Q: The target is a bacterial stress-response A/B barrel domain-containing protein.

Target sequence: MLRHVFIINVKEEISDDVVEQKMAEMRAMKEKETVIEEIMVGRTRGLFGRPDAVMMVVDLKDKAAFDVLIRSRTHIDIAEKAEEAFDMQSADIAQIEY

Starting minibinder sequence: MKKELEEELVRLFSEVLEALEKGDKEKAIEKAEELLENGIEAIRELGVPEDDAKYIIFLMKFIKFLVEKNAGIEEIESIFKLLIEAVRELQ

In silico complex, binder last:
């Protein structure tokens, strides 16, 4: 299994409603992309680390499934509009195998 | 012409790879930015359809992002392969 983790800061003037809409769109990828085994999307609470960010965790079978997701129109449409709500310079990604 | 776009992207990406192989991150970022800027201009000049243009631009932005985040060369090359495949599929 491959677990892909993505985290990105929310821009300061973005309303909670916009962030919730973006998170809902990210979660909805599972409905369109069968390569997604599990997806979790949440907003950080600022206990330690980032005070206001969105974290997405996607479980995939392997690197081939990850490549399918990255190439998908579903993912591209979300990524293209991410700058509307998120600070792209703050983005971090990581992948683990388990 | 898609052949001209492909040739320009390959040339610019080879400069990104050269900088990465030398460990020159600042130059790799500069060349990745150059790839993005020149690629956008070429897309405009060739009249690439909007949907194809969006995907190609995303892939170039993703290459720049990966360079900035110190991704491995194999990972960056895999995204460039997707970019070239998208360009070859243009009408």
């Amino acid at each position: 299994m491959l677990r892909h983790v993505f985290i990105i800061n929310v821009k300061e003037e973005i309303s909670d409603d916009v962030v919730e809409q973006k998170m809902a769109e990210m979660r909805a990828m599972k409905e369109k992309e069968t390569v997604i085994e599990e997806i979790m999307v949440g907003r950080t609470r600022g206990l330690f680390g980032r005070p206001d960010a969105v974290m997405m965790v996607v479980d995939l079978k392997d690197k081939a499934a990850f490549d399918v997701l990255i190439r998908s129109r579903t993912h591209i449409d979300i990524a293209e509009k991410a700058e509307e709500a998120f600070d792209m310079q703050s983005a971090d990604i990581a992948q683990i195998e388990y | 012409m898609k052949k001209e776009l492909e040739e320009e992207l390959v040339r610019l990406f080879s400069e990104v790879l050269e900088a990465l192989e030398k460990g020159d991150k600042e130059k790799a970022i500069e060349k990745a930015e150059e790839l993005l800027e020149n690629g956008i201009e070429a897309i405009r000049e060739l009249g690439v359809p909007e949907d194809d243009a969006k995907y190609i631009i995303f892939l170039m932005k993703f290459i720049k992002f990966l360079v900035e985040k110190n991704a491995g060369i194999e990972e960056i090359e895999s995204i460039f392969k997707l970019l070239i495949e998208a360009v070859r599929e243009l009408q």

A: All the structures and outcomes discussed here are computed predictions, unverified by measurement.

Q: With F65M and E85A, does the binder hold the target more tightly or more loosely than the starting design?

A: More loosely, by prediction, so the start remains the working design. The binder trades an aromatic ring for a flexible chain in helix 3 and loses a negative charge in helix 4. Neither design can be placed reliably on the target, so contacts cannot explain the drop.

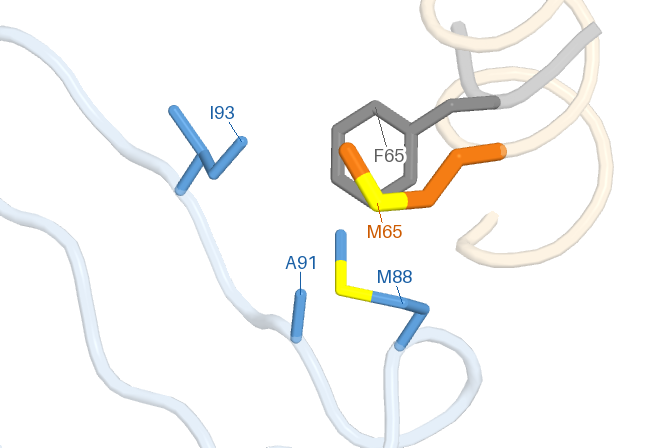
F65M beside target Met88, Ala91 and Ile93, with the old side chain in gray, the new in orange and target residues in blue. Only one of the repeated predictions is pictured each time, with dashes for its possible hydrogen bonds; the text counts only contacts that most of the models share.

Q: Does F65E hurt binding?

A: Yes, it is predicted to hurt. An acid replaces a large hydrophobic side chain, but the binding geometry remains too uncertain to say what it meets.

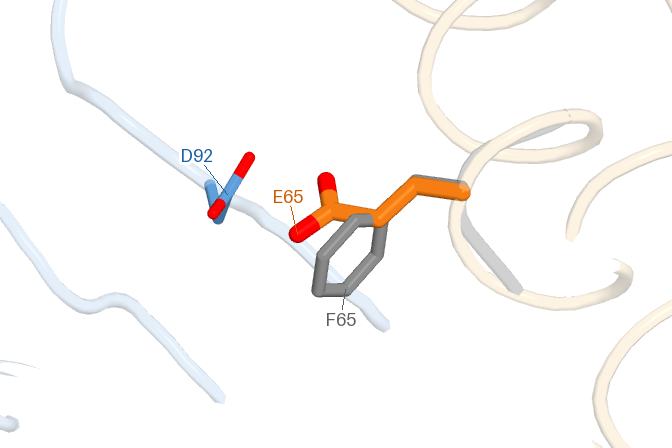
F65E near target Asp92, with the old binder laid onto the new pose.

Q: Would F58V, in helix 3, leave binding unaffected?

A: Yes, predicted binding is essentially unaffected, and the working design stays. Valine is smaller than phenylalanine but still nonpolar, and neither version has a well-defined position on the target.

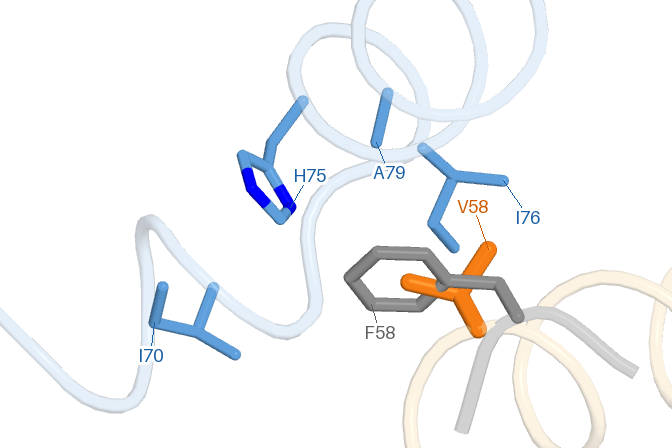
F58V with target Ile70, His75, Ile76 and Ala79.

Q: Is F62V together with L82Q harmful or helpful?

A: Harmful, the predictions suggest. The binder gives up hydrophobic surface in both helix 3 and helix 4. With no trustworthy structure of either complex, the cause stays open.

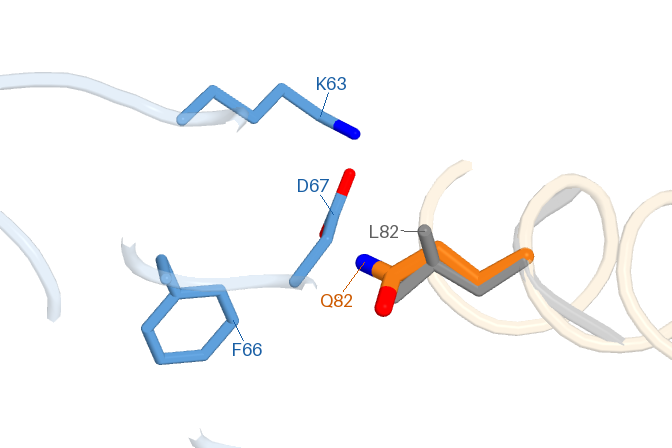
L82Q near target Lys63, Phe66 and Asp67, with the old binder laid onto the new pose.

Q: How does F58H affect the bound state?

A: The modelled bound state is stabilised, and F58H enters the working design. The binder now has a credible placement, with its His58 resting against target Ala79 and Glu80 and hydrogen bonding to the Glu80 backbone. Histidine can donate a hydrogen bond that phenylalanine and valine cannot, which may help position this version of the binder.

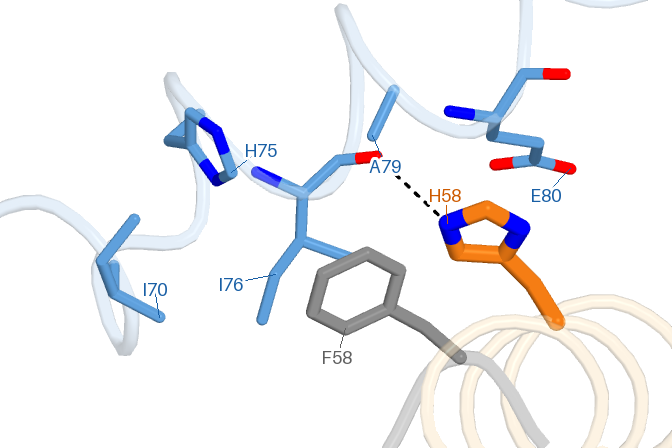
F58H with target Ile70, His75, Ile76, Ala79 and Glu80.

Q: Is a variant with F62V and F65A likely to gain or lose affinity?

A: It is predicted to lose a great deal. In the working design, binder Phe62 lies against target Ile70 and His75, while binder Phe65 covers target Met88, Ala91 and Ile93. With both rings gone, the placement becomes uncertain again. Smaller side chains probably leave these largely nonpolar patches unfilled, though the trial does not separate the replacements.

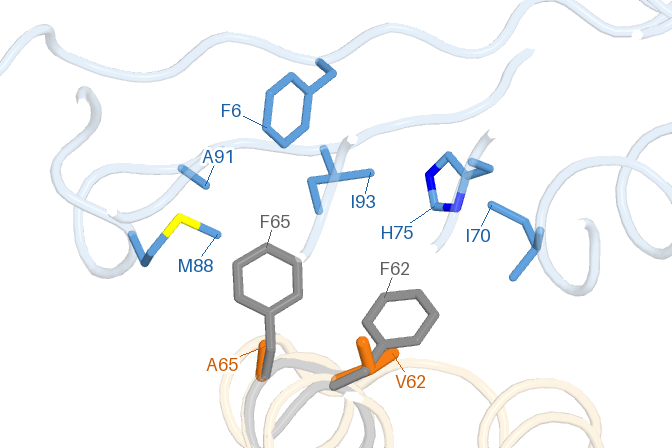
F65A and F62V laid onto the earlier design's pose, with target Phe6, Ile70, His75, Met88, Ala91 and Ile93.

Q: Do S78R and E85K, both in helix 4, make binding tighter or looser?

A: Looser, according to the prediction. Binder Ser78 hydrogen bonds to target Arg71, and binder Glu85 forms a salt bridge with the same arginine. The variant has no dependable docking geometry, but positive charges in place of these partners would plausibly repel the arginine.

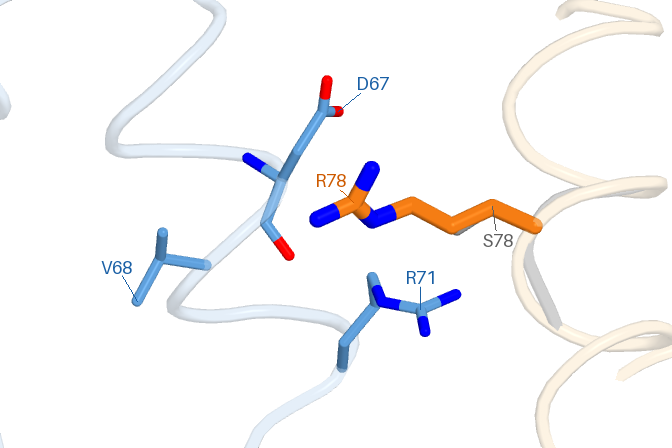
S78R laid onto the earlier design's pose, with target Asp67, Val68 and Arg71.

Q: Do K54R and Y55E, in helix 3, hurt binding?

A: No, they help predicted binding greatly, and both join the working design. Binder Lys54 only grazes target Glu80, whereas Arg54 lies along target Ile76 and Glu80 and forms salt bridges with Asp77 and Glu80, despite the like charge of target Arg73 nearby. Binder Tyr55 leans on target Arg73 and Ile76, while Glu55 keeps the Ile76 contact and pairs with target Arg71.

The binder also shifts. Its Asp51 gains a salt bridge with target Arg73, and its His58 hydrogen bonds to target His75 and the Ile70 backbone. Packing is lost between binder His58, Leu59 and Phe62 and target Glu80, Ile76 and His75, respectively. Better charge matching probably outweighs those losses, but neither replacement can be credited alone.

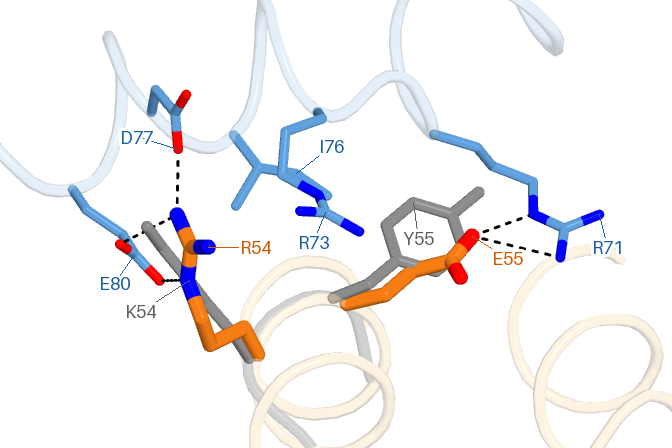
K54R and Y55E with target Arg71, Arg73, Ile76, Asp77 and Glu80, with the old binder laid onto the new pose.

Q: Would F65S with S78A leave binding unaffected?

A: No, predicted binding drops sharply. Binder Phe65 now sits on target Ala91, Asp92 and Ile93, where a loop runs into a strand, and binder Ser78 just brushes target Lys63. Neither new residue keeps a lasting contact, and binder Phe62 comes away from target Phe66. The lost ring seems the likelier cause, although this trial does not isolate it.

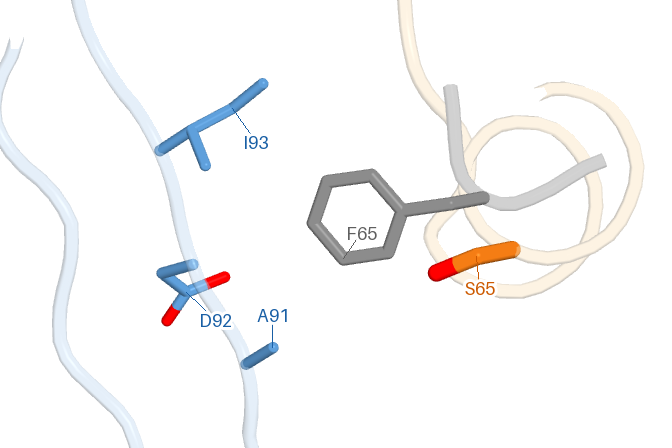
F65S with target Ala91, Asp92 and Ile93.

Q: Is the combination of E55S and H58I harmful or helpful?

A: Harmful, as modelled. Binder Ser55 still touches target Ile76 but lacks the salt bridge to Arg71. Binder Ile58 fits against target Ile76, Ala79 and Glu80, without histidine's hydrogen bonds, and binder Lys69 loses its hydrogen bond to the backbone of target Gln89. The new packing apparently fails to make up for what is lost.

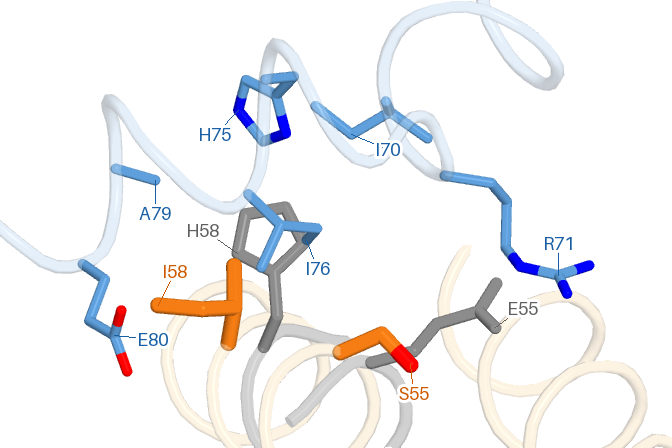
H58I and E55S with target Ile70, Arg71, His75, Ile76, Ala79 and Glu80.

Q: What do F65I and L82M do to the bound state?

A: The computed bound state is strongly destabilised. Binder Met82 keeps leucine's contacts with target Asp67 and Arg71 and also reaches Phe66 and Ile70. However, binder Ile65 leaves the patch that phenylalanine covers and merely skims target Met88, while binder Glu85 loses its salt bridge with target Arg71. Broader contact at one position need not mean a better interface overall.

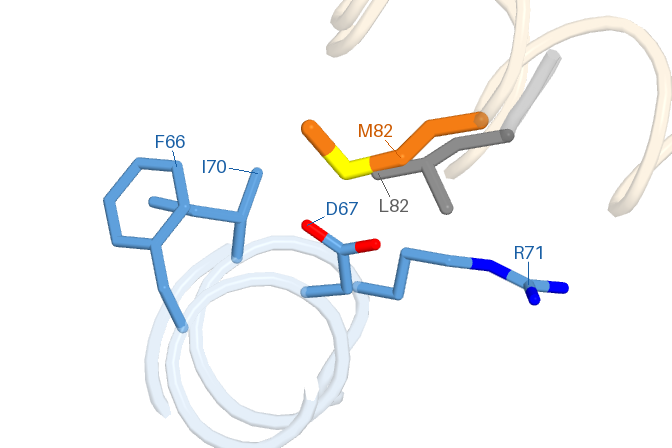
L82M with target Phe66, Asp67, Ile70 and Arg71.

Q: Is affinity likely to rise or fall with R54S and F65I?

A: It is expected to fall steeply. Binder Ser54 hydrogen bonds to target Arg73 and Glu80 but cannot form arginine's salt bridges, and binder Ile65 finds no stable partner. Binder Asp51 exchanges its salt bridge with target Arg73 for a backbone hydrogen bond, and binder His58 loses its bonds to target Ile70 and His75. Weaker charge pairing and lost packing may both contribute.

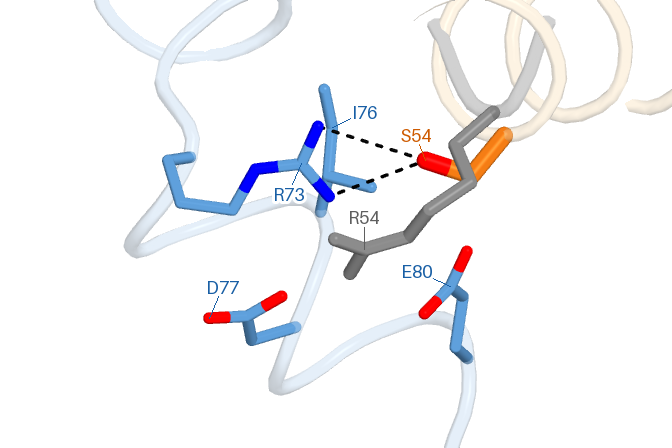
R54S with target Arg73, Ile76, Asp77 and Glu80.

Q: Does a variant with H58F and S78H bind more tightly or more loosely than the working design?

A: More tightly, by prediction, and both replacements are carried forward. Binder Phe58 gives up histidine's hydrogen bonds but nestles against target His75, Ile76 and Ala79. Binder His78 touches and hydrogen bonds to target Asp67, where serine hardly reaches the target. The gain comes despite binder Glu55 leaving target Ile76 and binder Lys69 releasing target Gln89.

This reverses the earlier F58H. Phenylalanine may suit the shifted interface, or His78 may supply the benefit; the trial cannot tell which.

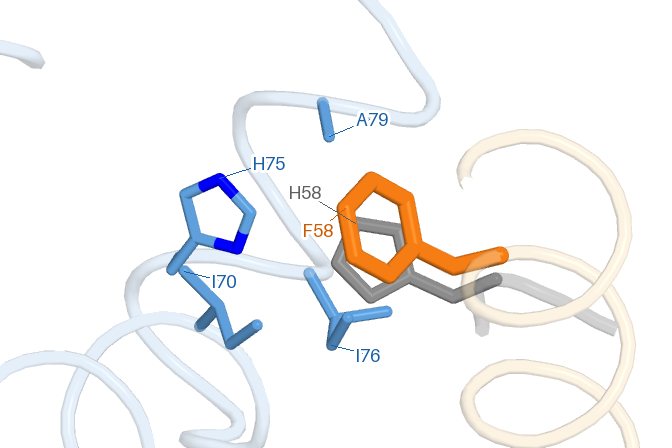
H58F with target Ile70, His75, Ile76 and Ala79.

Q: Does L82H hurt binding?

A: Yes, predicted binding suffers. Binder Leu82 contacts target Asp67, Ile70 and Arg71. Histidine adds hydrogen bonds to the aspartate and arginine but no longer meets the isoleucine. That hydrophobic contact may be worth more than polar bonds that must compete with water.

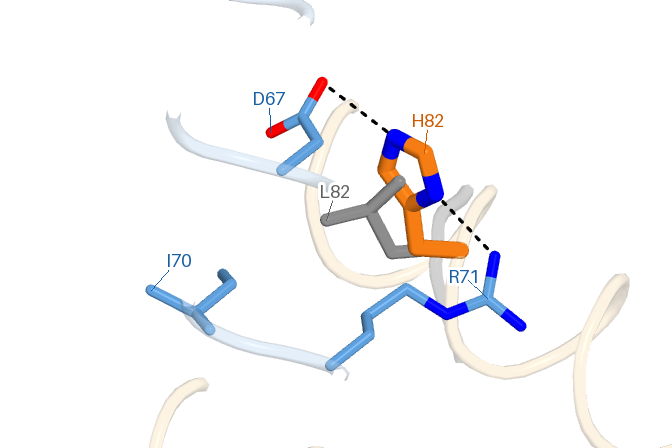
L82H with target Asp67, Ile70 and Arg71.

Q: Is binding unaffected by K69A with E89L?

A: No, computed binding drops a long way. Binder Lys69, in helix 3, hydrogen bonds to the backbone of target Ala91, and binder Glu89, in helix 4, forms a salt bridge with target Arg71. Neither nonpolar replacement stays in contact, though binder Glu55 regains its contact with target Ile76. One or both of the polar links probably matter.

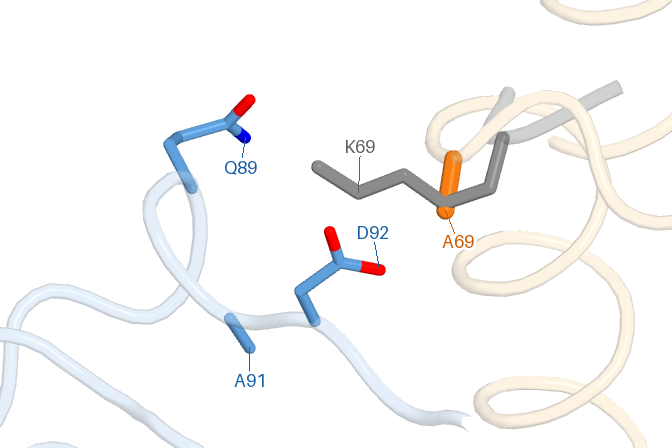
K69A with target Gln89, Ala91 and Asp92.

Q: Is F65V on its own harmful or helpful?

A: Harmful, in the prediction. Valine makes no persistent contact where binder Phe65 spans target Ala91, Asp92 and Ile93. This single replacement suggests that being hydrophobic is not enough here, and that the ring's reach and broad face count.

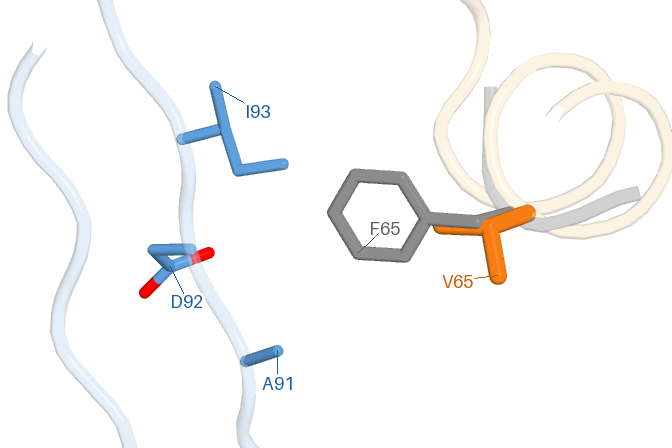
F65V with target Ala91, Asp92 and Ile93.

Q: How would you characterise the effect of K69R on the bound state?

A: The modelled bound state is about as stable as before, so the working design keeps lysine. Binder Arg69 retains the hydrogen bond to the backbone of target Ala91 and also reaches that of Gln89, without an evident benefit. Either long, positive side chain seems to serve.

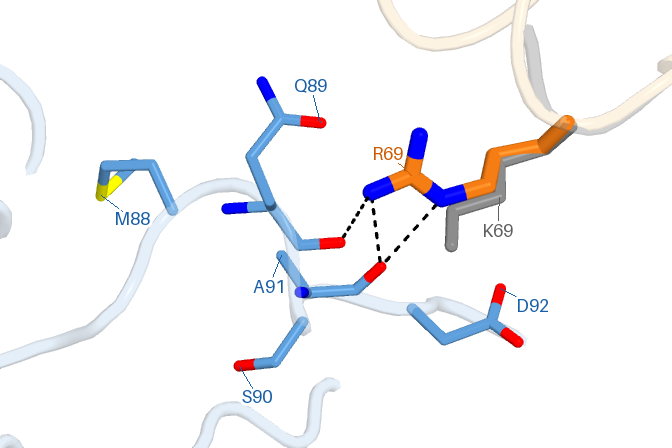
K69R with target Met88, Gln89, Ser90, Ala91 and Asp92.

Q: Which design is best overall?

A: The one carrying K54R, Y55E and S78H, with position 58 back at phenylalanine. It is predicted to bind far better than the start, and its interface is modelled with confidence.

Final sequence: MKKELEEELVRLFSEVLEALEKGDKEKAIEKAEELLENGIEAIRELGVPEDDAREIIFLMKFIKFLVEKNAGIEEIEHIFKLLIEAVRELQ

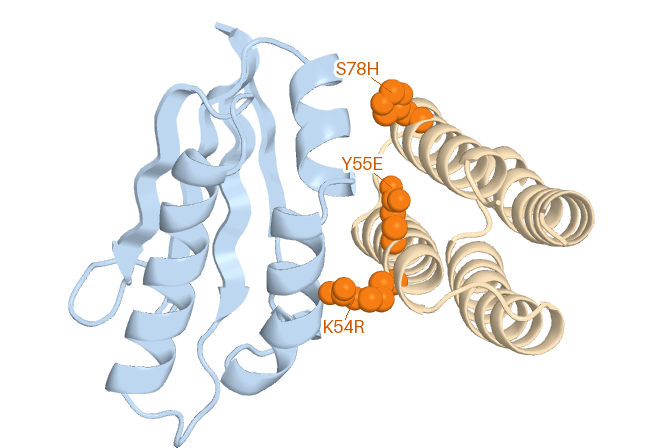
The whole final complex, with the target in pale blue, the binder in pale orange and side chains that differ from the start as orange spheres.

Q: What does this target want from a binder?

A: The predictions favor a row of aromatic rings on binder helix 3: Phe58 against target His75, Ile76 and Ala79, Phe62 against target Phe66, Ile70 and Ile93, and Phe65 across target Ala91 to Ile93. Every variant that replaces Phe65 fares worse, while the choice between histidine and phenylalanine at position 58 may depend on context.

Around the rings, they favor complementary charges. Binder Arg54 pairs with target Asp77 and Glu80, binder Asp51 with target Arg73, and binder Glu55, Glu85 and Glu89 with target Arg71. Binder Leu82 covers target Ile70, binder His78 bonds to target Asp67, and lysine or arginine at binder position 69 reaches the backbone of target Ala91.

The predictions argue against shrinking binder Phe62 or Phe65, making position 82 polar, and removing or reversing the negative charges facing target Arg71. The evidence for Phe62, His78 and the charge pairs comes from combined replacements or contacts alone, so their individual contributions are less certain.